# Side-chain replacements in a minibinder against a four-helix bundle protein

The starting design is a helical minibinder of 76 residues that rests its first two helices against a four-helix bundle protein from the Microgenomates group. All structures and binding effects described here are predicted by computation, and none is measured.

Target sequence: MIRDVTDLEVYKESLRLLPDLYNFTKKLPKSEYDLVLQVKRSSKSIASNISEGFAKRVSDKEFKRFLKIAIGSSDEVITHLRMIAIVQPKLFLEAKNLAEKYKVLSKRINSLHTHWQSGGTF

Starting design: GDEEYAAKLAEMKELERRTIEAVVAAMDKHPDDPAKGKTLTDILVILATNGDLGDVSYVPEYKQLLEIAEAILAAQ

The predicted pose of the binder on its target:
Amino acid sequence: MIRDVTDLEVYKESLRLLPDLYNFTKKLPKSEYDLVLQVKRSSKSIASNISEGFAKRVSDKEFKRFLKIAIGSSDEVITHLRMIAIVQPKLFLEAKNLAEKYKVLSKRINSLHTHWQSGGTF
Amino acid sequence: GDEEYAAKLAEMKELERRTIEAVVAAMDKHPDDPAKGKTLTDILVILATNGDLGDVSYVPEYKQLLEIAEAILAAQ
Repeated sequence: MIRDVTDLEVYKESLRLLPDLYNFTKKLPKSEYDLVLQVKRSSKSIASNISEGFAKRVSDKEFKRFLKIAIGSSDEVITHLRMIAIVQPKLFLEAKNLAEKYKVLSKRINSLHTHWQSGGTF
Repeated sequence: GDEEYAAKLAEMKELERRTIEAVVAAMDKHPDDPAKGKTLTDILVILATNGDLGDVSYVPEYKQLLEIAEAILAAQ
């Protein structure tokens, strides 16, 4: 039963990935600081948007809108990791592996978006 | 069936690993060659943008990418 945002697996996974992402960004050279800032911001926005949408879940439409925003943030993380893989190719495989974890997260958020019902009729 | 699919998936992952290793080595060997650098970057873009790791139809393409990277690495 979903009673709190911490009951959502997508919310917990969005937090669980943060240490892996942050530790990975420490491997980038100082010249890539802008990419590091961008990917960290996008990664935090996933959880923030899930949480804000959940707080507004009395409206299924509002929750689903924030879930779409969370998907966008997750896809942005994936794109930043691809950029890192190309410009820092010694980090390619690690960046791609982490991007795949966010791709799974994006798919799970999309599944929640598609199937969310708060007990209303459709 | 399932064993053949798993073997092709493992082959694709190994081709990717070998290709990245060759690309990094080739970039280190030819740091001031823009044509080789562009080709090596194009390989990285293809590998980075293949969004479906389970699509084993890409095995022939991955073999070509490895051959290209290894040829650049072997060049003078």

The binder's I20 and V24 (helix 1) and L44, V45, L47 and A48 (helix 2) cover a nonpolar patch around the target's I86, P89 and F92. Alongside, binder E16 and R17 lean on target L93, and E16 forms a salt bridge with target K96. The backbone of helix 2 accepts hydrogen bonds from the target's R82 and K96.

## Trial 1: I20F/L44W

Aromatic rings replace I20, which touches target F92, and L44, which lies against the target's I86, P89 and F92. The predicted effect is strongly negative, and the starting design remains the current lead. No reliable pose emerges, perhaps because one or both rings are too bulky for the patch.

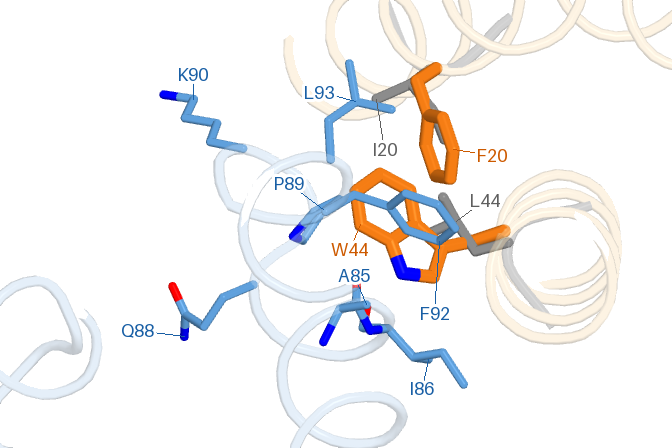
I20F/L44W is laid onto the earlier pose near target I86, P89 and F92, with old side chains gray, new ones orange and target residues blue. Throughout, dashed lines are the polar contacts of just the one model drawn; a bond that most other predictions lack is treated as absent in the text.

## Trial 2: I20V/V45L

I20, on target F92, is shortened, while V45, on target I86, is lengthened. The predicted effect is positive, making this variant the current lead. V20 meets the target's L93 as well as F92, and binder M27 reaches target P89, although L45 only grazes target I86 and L44 leaves it. Helix 1 may settle more snugly, but neither replacement is tested alone.

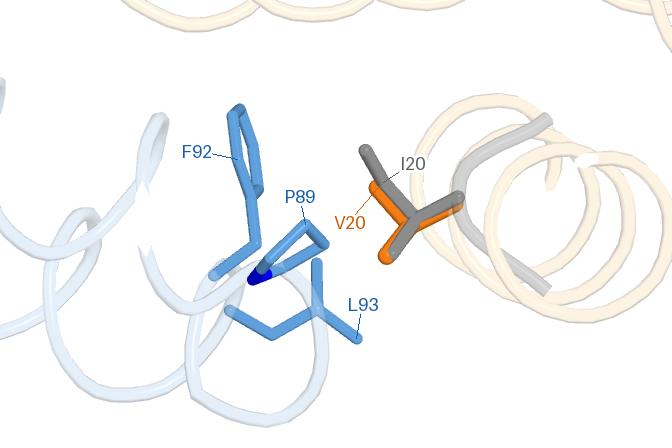
I20V is shown beside the target's P89, F92 and L93.

## Trial 3: E16Y/M27W

In helix 1, tyrosine replaces E16, which contacts target L93 and pairs with target K96, and tryptophan replaces M27, on target P89. The pair has a strongly negative predicted effect and is dropped. The binder cannot be placed with confidence; the missing charge, the added bulk or both could be responsible.

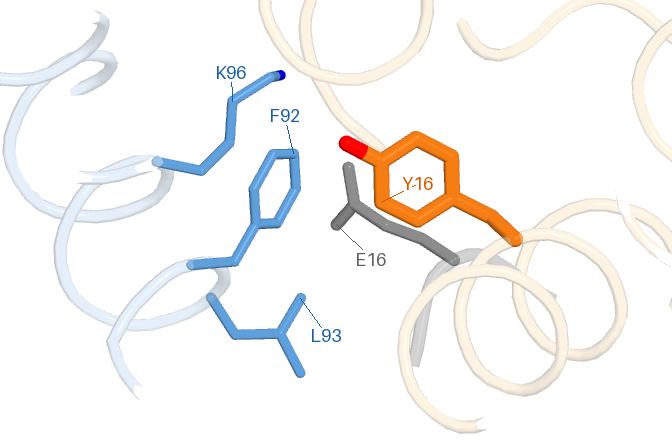
E16Y appears with the target's F92, L93 and K96.

## Trial 4: M27V/T49K

M27, against target P89, becomes valine, and T49, which brushes target R82 from helix 2, becomes lysine. The lead stays, as the predicted effect is strongly negative. With no dependable pose to inspect, repulsion between the new lysine and target R82 is only a plausible explanation.

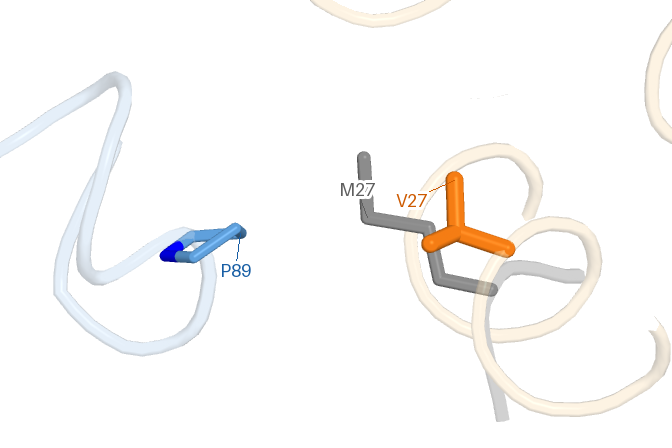
M27V is overlaid on the earlier pose next to target P89.

## Trial 5: K13N/L53G

These replacements remove K13, a helix 1 partner in a salt bridge with target E100, and L53, a loop residue lying on the target's E100 and K107. Their predicted effect is negative, and neither is kept. Neither new residue holds a lasting contact, so lost charge pairing or lost packing probably contributes.

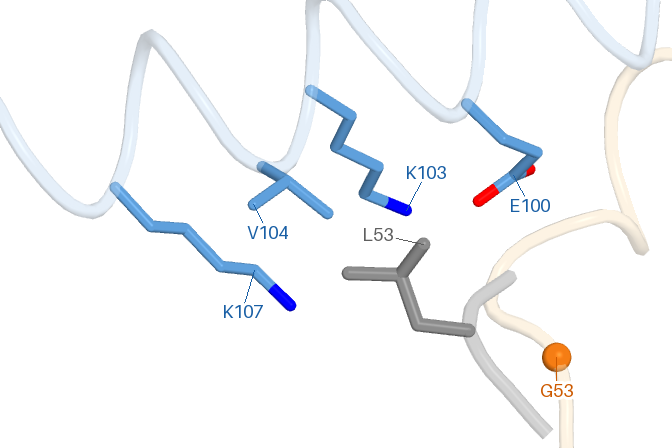
L53G is shown with the target's E100, K103, V104 and K107.

## Trial 6: L45I/D52P

L45, at the edge of target I86, becomes isoleucine, and loop residue D52, resting on target K103, becomes proline. The predicted effect is about neutral, leaving the lead unchanged. I45 sits against target I86, whereas P52 has no steady partner. A gain and a loss may cancel, or both may matter little.

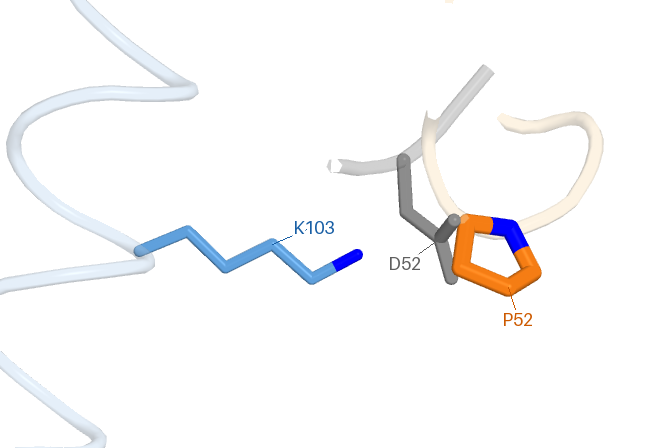
D52P is drawn beside target K103.

## Trial 7: T41Y/L53I

Tyrosine replaces T41, which skims target I86 from helix 2, and isoleucine replaces L53, on the target's E100 and K107. The predicted effect is strongly negative, so both are set aside. No trustworthy pose is available to distinguish crowding by the ring from a poor fit of isoleucine, which branches closer to the backbone than leucine.

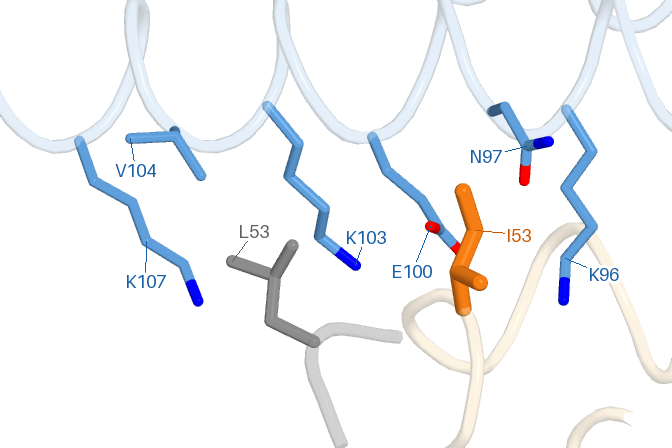
L53I is superimposed on the earlier pose near target E100, K103, V104 and K107.

## Trial 8: D28E/L45V

D28 in helix 1, scarcely reaching target K90, grows by one carbon, and L45, scarcely reaching target I86, returns to valine. With a positive predicted effect, this becomes the current lead. E28 forms a salt bridge with target K90, and V45 and L44 regain target I86, while V20 loses target L93 and M27 loses target P89. The longer acid and the restored helix 2 packing may both help.

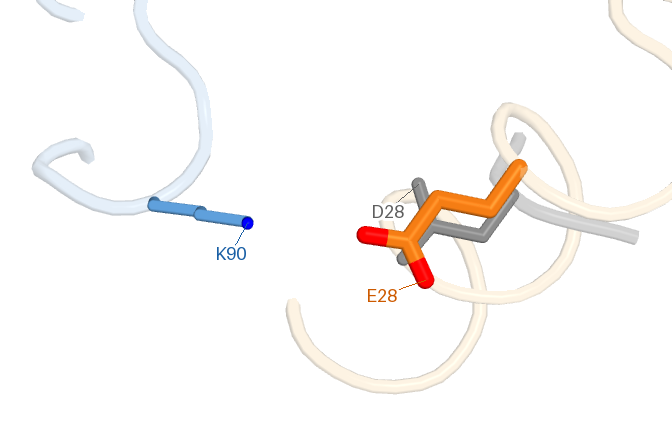
D28E is shown next to target K90.

## Trial 9: E16P/V20R

Proline takes the place of E16, the partner of the target's L93 and K96, and arginine that of V20, on target F92. The predicted effect is strongly negative, and the lead holds. No convincing pose results. Either change could be responsible, since proline disrupts a helix and removes the acid, while arginine brings charge to a nonpolar surface.

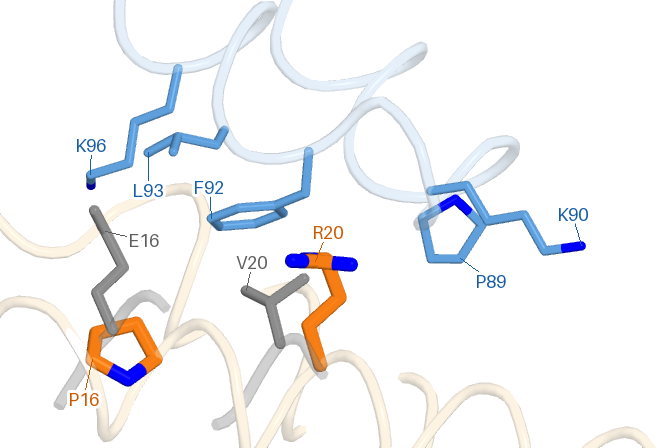
E16P/V20R appears with the target's P89, F92, L93 and K96.

## Trial 10: V24A/L47Y

V24, on the target's P89 and K90, becomes alanine. L47, which touches target F92 and hydrogen-bonds through its backbone to target K96, becomes tyrosine. The predicted effect is negative, and the pair is discarded. Both positions keep their partners and M27 regains target P89, but K13 loses its bridge to target E100 and V45 leaves target I86. The altered sizes may disturb the fit at a distance.

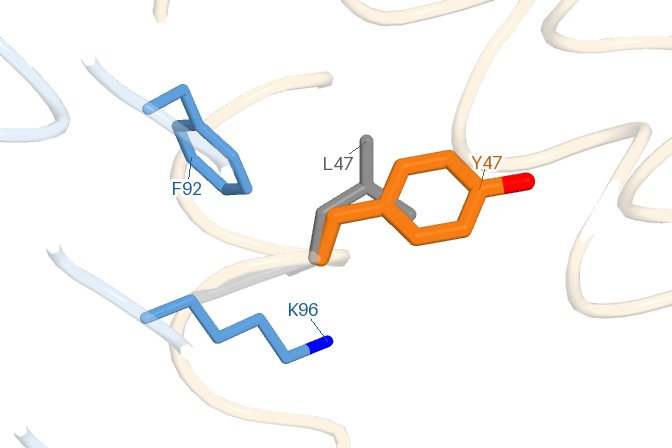
L47Y is drawn with the target's F92 and K96.

## Trial 11: N50T/D52E

Both replacements lie in the loop after helix 2. In the current lead, the backbone of N50 hydrogen-bonds to target K96, while D52 rests on target K103 and forms salt bridges with it and target R82. The predicted effect is positive, and both are carried forward. T50 and E52 preserve the same polar links, so the contacts do not explain the gain, though glutamate may reach its partners with less strain.

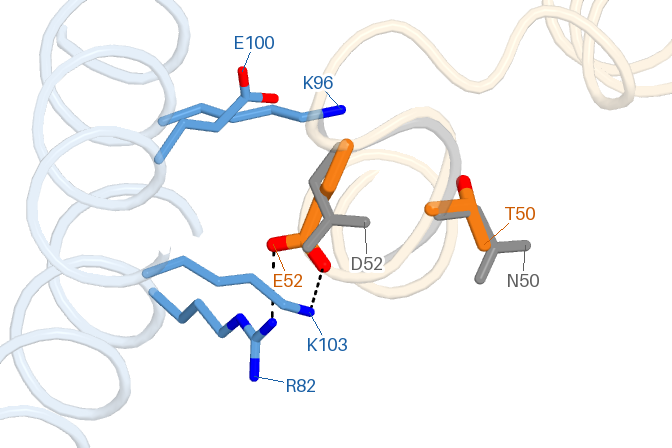
N50T/D52E is shown among the target's R82, K96, E100 and K103.

## Trial 12: L44I/G51K

L44, spanning the target's I86, P89 and F92, becomes isoleucine, and loop residue G51, lightly touching the target's K96 and E100, becomes lysine. A strongly negative predicted effect leaves the lead in place. I44 misses target P89, and K51 merely grazes target K103. Binder T49 and E52 lose their links to target R82, as does T50 to target K96, suggesting that a lysine among these positive charges unsettles the loop, though I44 may share the blame.

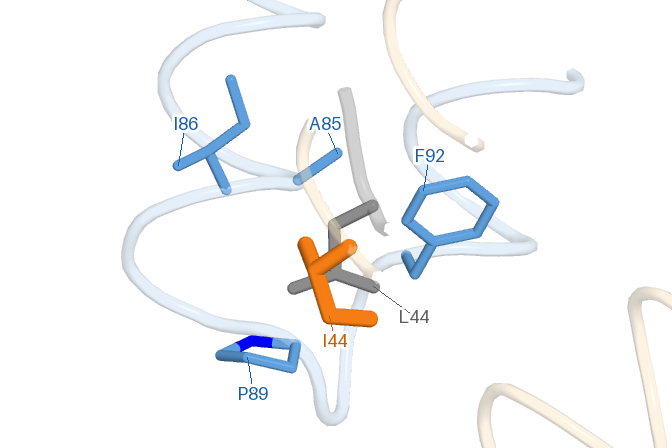
L44I appears beside the target's A85, I86, P89 and F92.

## Trial 13: R17Q/G51I

Glutamine replaces R17, on target L93, and isoleucine replaces G51, near the target's K96 and E100. Here the predicted effect is strongly negative, and neither is retained. Q17 keeps target L93, V20 joins it, and I51 meets the target's A99, E100 and K103. However, L44 loses target I86, T49 loses target R82, and T50 loses its bond to target K96. Similar loop losses with lysine and isoleucine suggest that position 51 has little room for a large side chain.

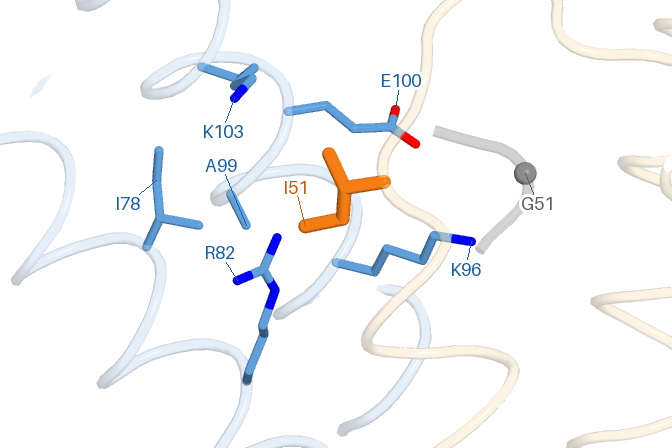
G51I is shown near target A99, E100 and K103, with the old binder laid onto the new pose.

## Trial 14: E28Q/L44V

E28, paired with target K90, gives up its charge, and L44, on the target's I86, P89 and F92, is shortened. The predicted effect is strongly negative; the lead is unchanged. Neither new residue keeps a steady contact, and the binder shifts, losing E16's packing against target K96 and the links from A48 and T49 to target R82. One or both original residues probably anchor the pose.

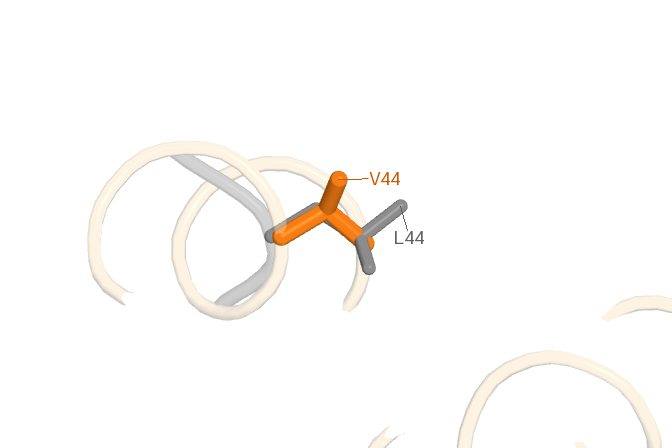
L44V is shown with the old binder laid onto the new pose.

## Trial 15: V24Y/L53Q

V24, on the target's P89 and K90, becomes tyrosine, and L53, now lying along the target's K103 and K107, becomes glutamine. The variant is dropped for its strongly negative predicted effect. Y24 keeps the same neighbours, but the bridge from E28 to target K90 breaks, and Q53 offers only a backbone hydrogen bond to target E100. The ring may displace target K90, and glutamine may cover the lysines' hydrocarbon stems poorly.

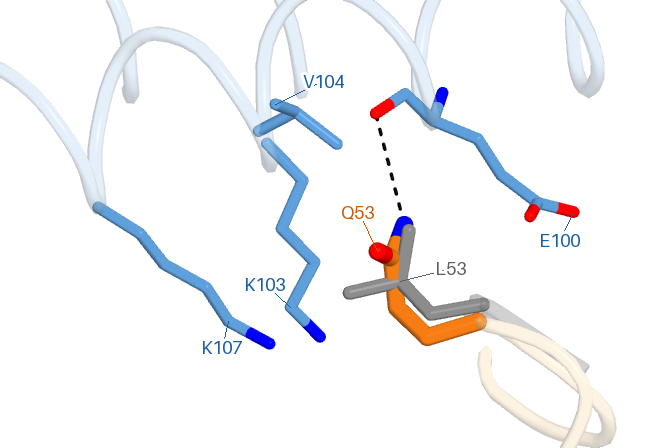
L53Q is drawn with the target's E100, K103, V104 and K107.

## Trial 16: R18K/A48Q

Lysine replaces R18, a helix 1 residue without a steady target contact. Glutamine replaces A48, which touches target F92 and bonds through its backbone to target R82. The predicted effect is strongly negative, and the lead stands. K18 stays unengaged, while Q48 contacts both of alanine's partners and hydrogen-bonds to the backbone of target R82. M27 gains target P89, but L44 loses target I86, T49 loses target R82, and L47 loses its bond to target K96. The longer side chain may wedge helix 2 outward.

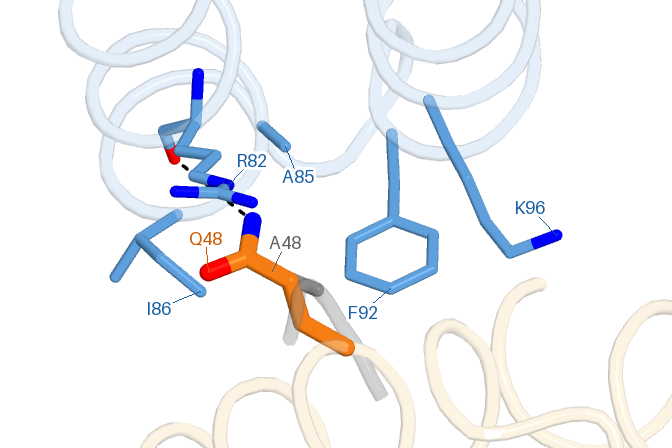
A48Q appears among the target's R82, A85, I86, F92 and K96.

## The final design and what the target favors

The best design overall comes from trial 11. It carries I20V/D28E/N50T/D52E, whose combined predicted effect relative to the start is strongly positive, and its interface is modelled with confidence.

Final design: GDEEYAAKLAEMKELERRTVEAVVAAMEKHPDDPAKGKTLTDILVILATTGELGDVSYVPEYKQLLEIAEAILAAQ

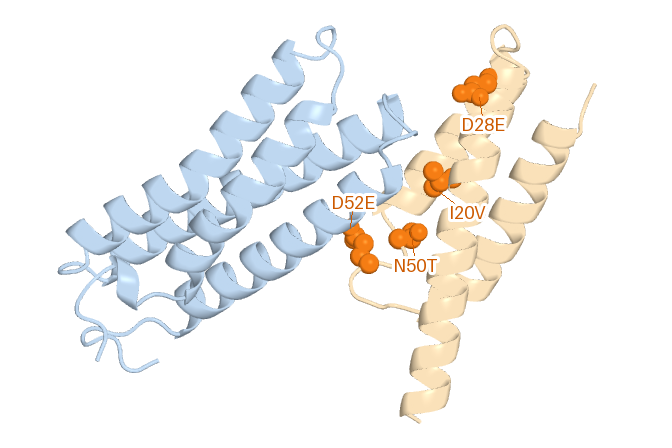
The whole final complex shows the target in pale blue and the binder in pale orange, with side chains that differ from the start as orange spheres.

Because the replacements come in pairs, preferences at single positions remain inferences. The predictions favor compact aliphatic side chains over the target's I86, P89 and F92: valine at binder positions 20, 24 and 45, leucine at 44 and 47, and alanine at 48. Around this patch they favor glutamates facing positive charges, with E16 at target K96, E28 at target K90, and E52 between target R82 and K103. The loop fares best with the backbone of T50 bonded to target K96, glycine at 51, and leucine at 53 along the target's K103 and K107.

The predictions disfavor variants that crowd the patch with aromatic rings, put charge on it or proline in helix 1, reshape L44, or add lysine near the target's basic residues. Larger side chains at 48 and 51 can make contacts of their own, but the better designs keep these positions small and the neighbouring backbone hydrogen bonds intact.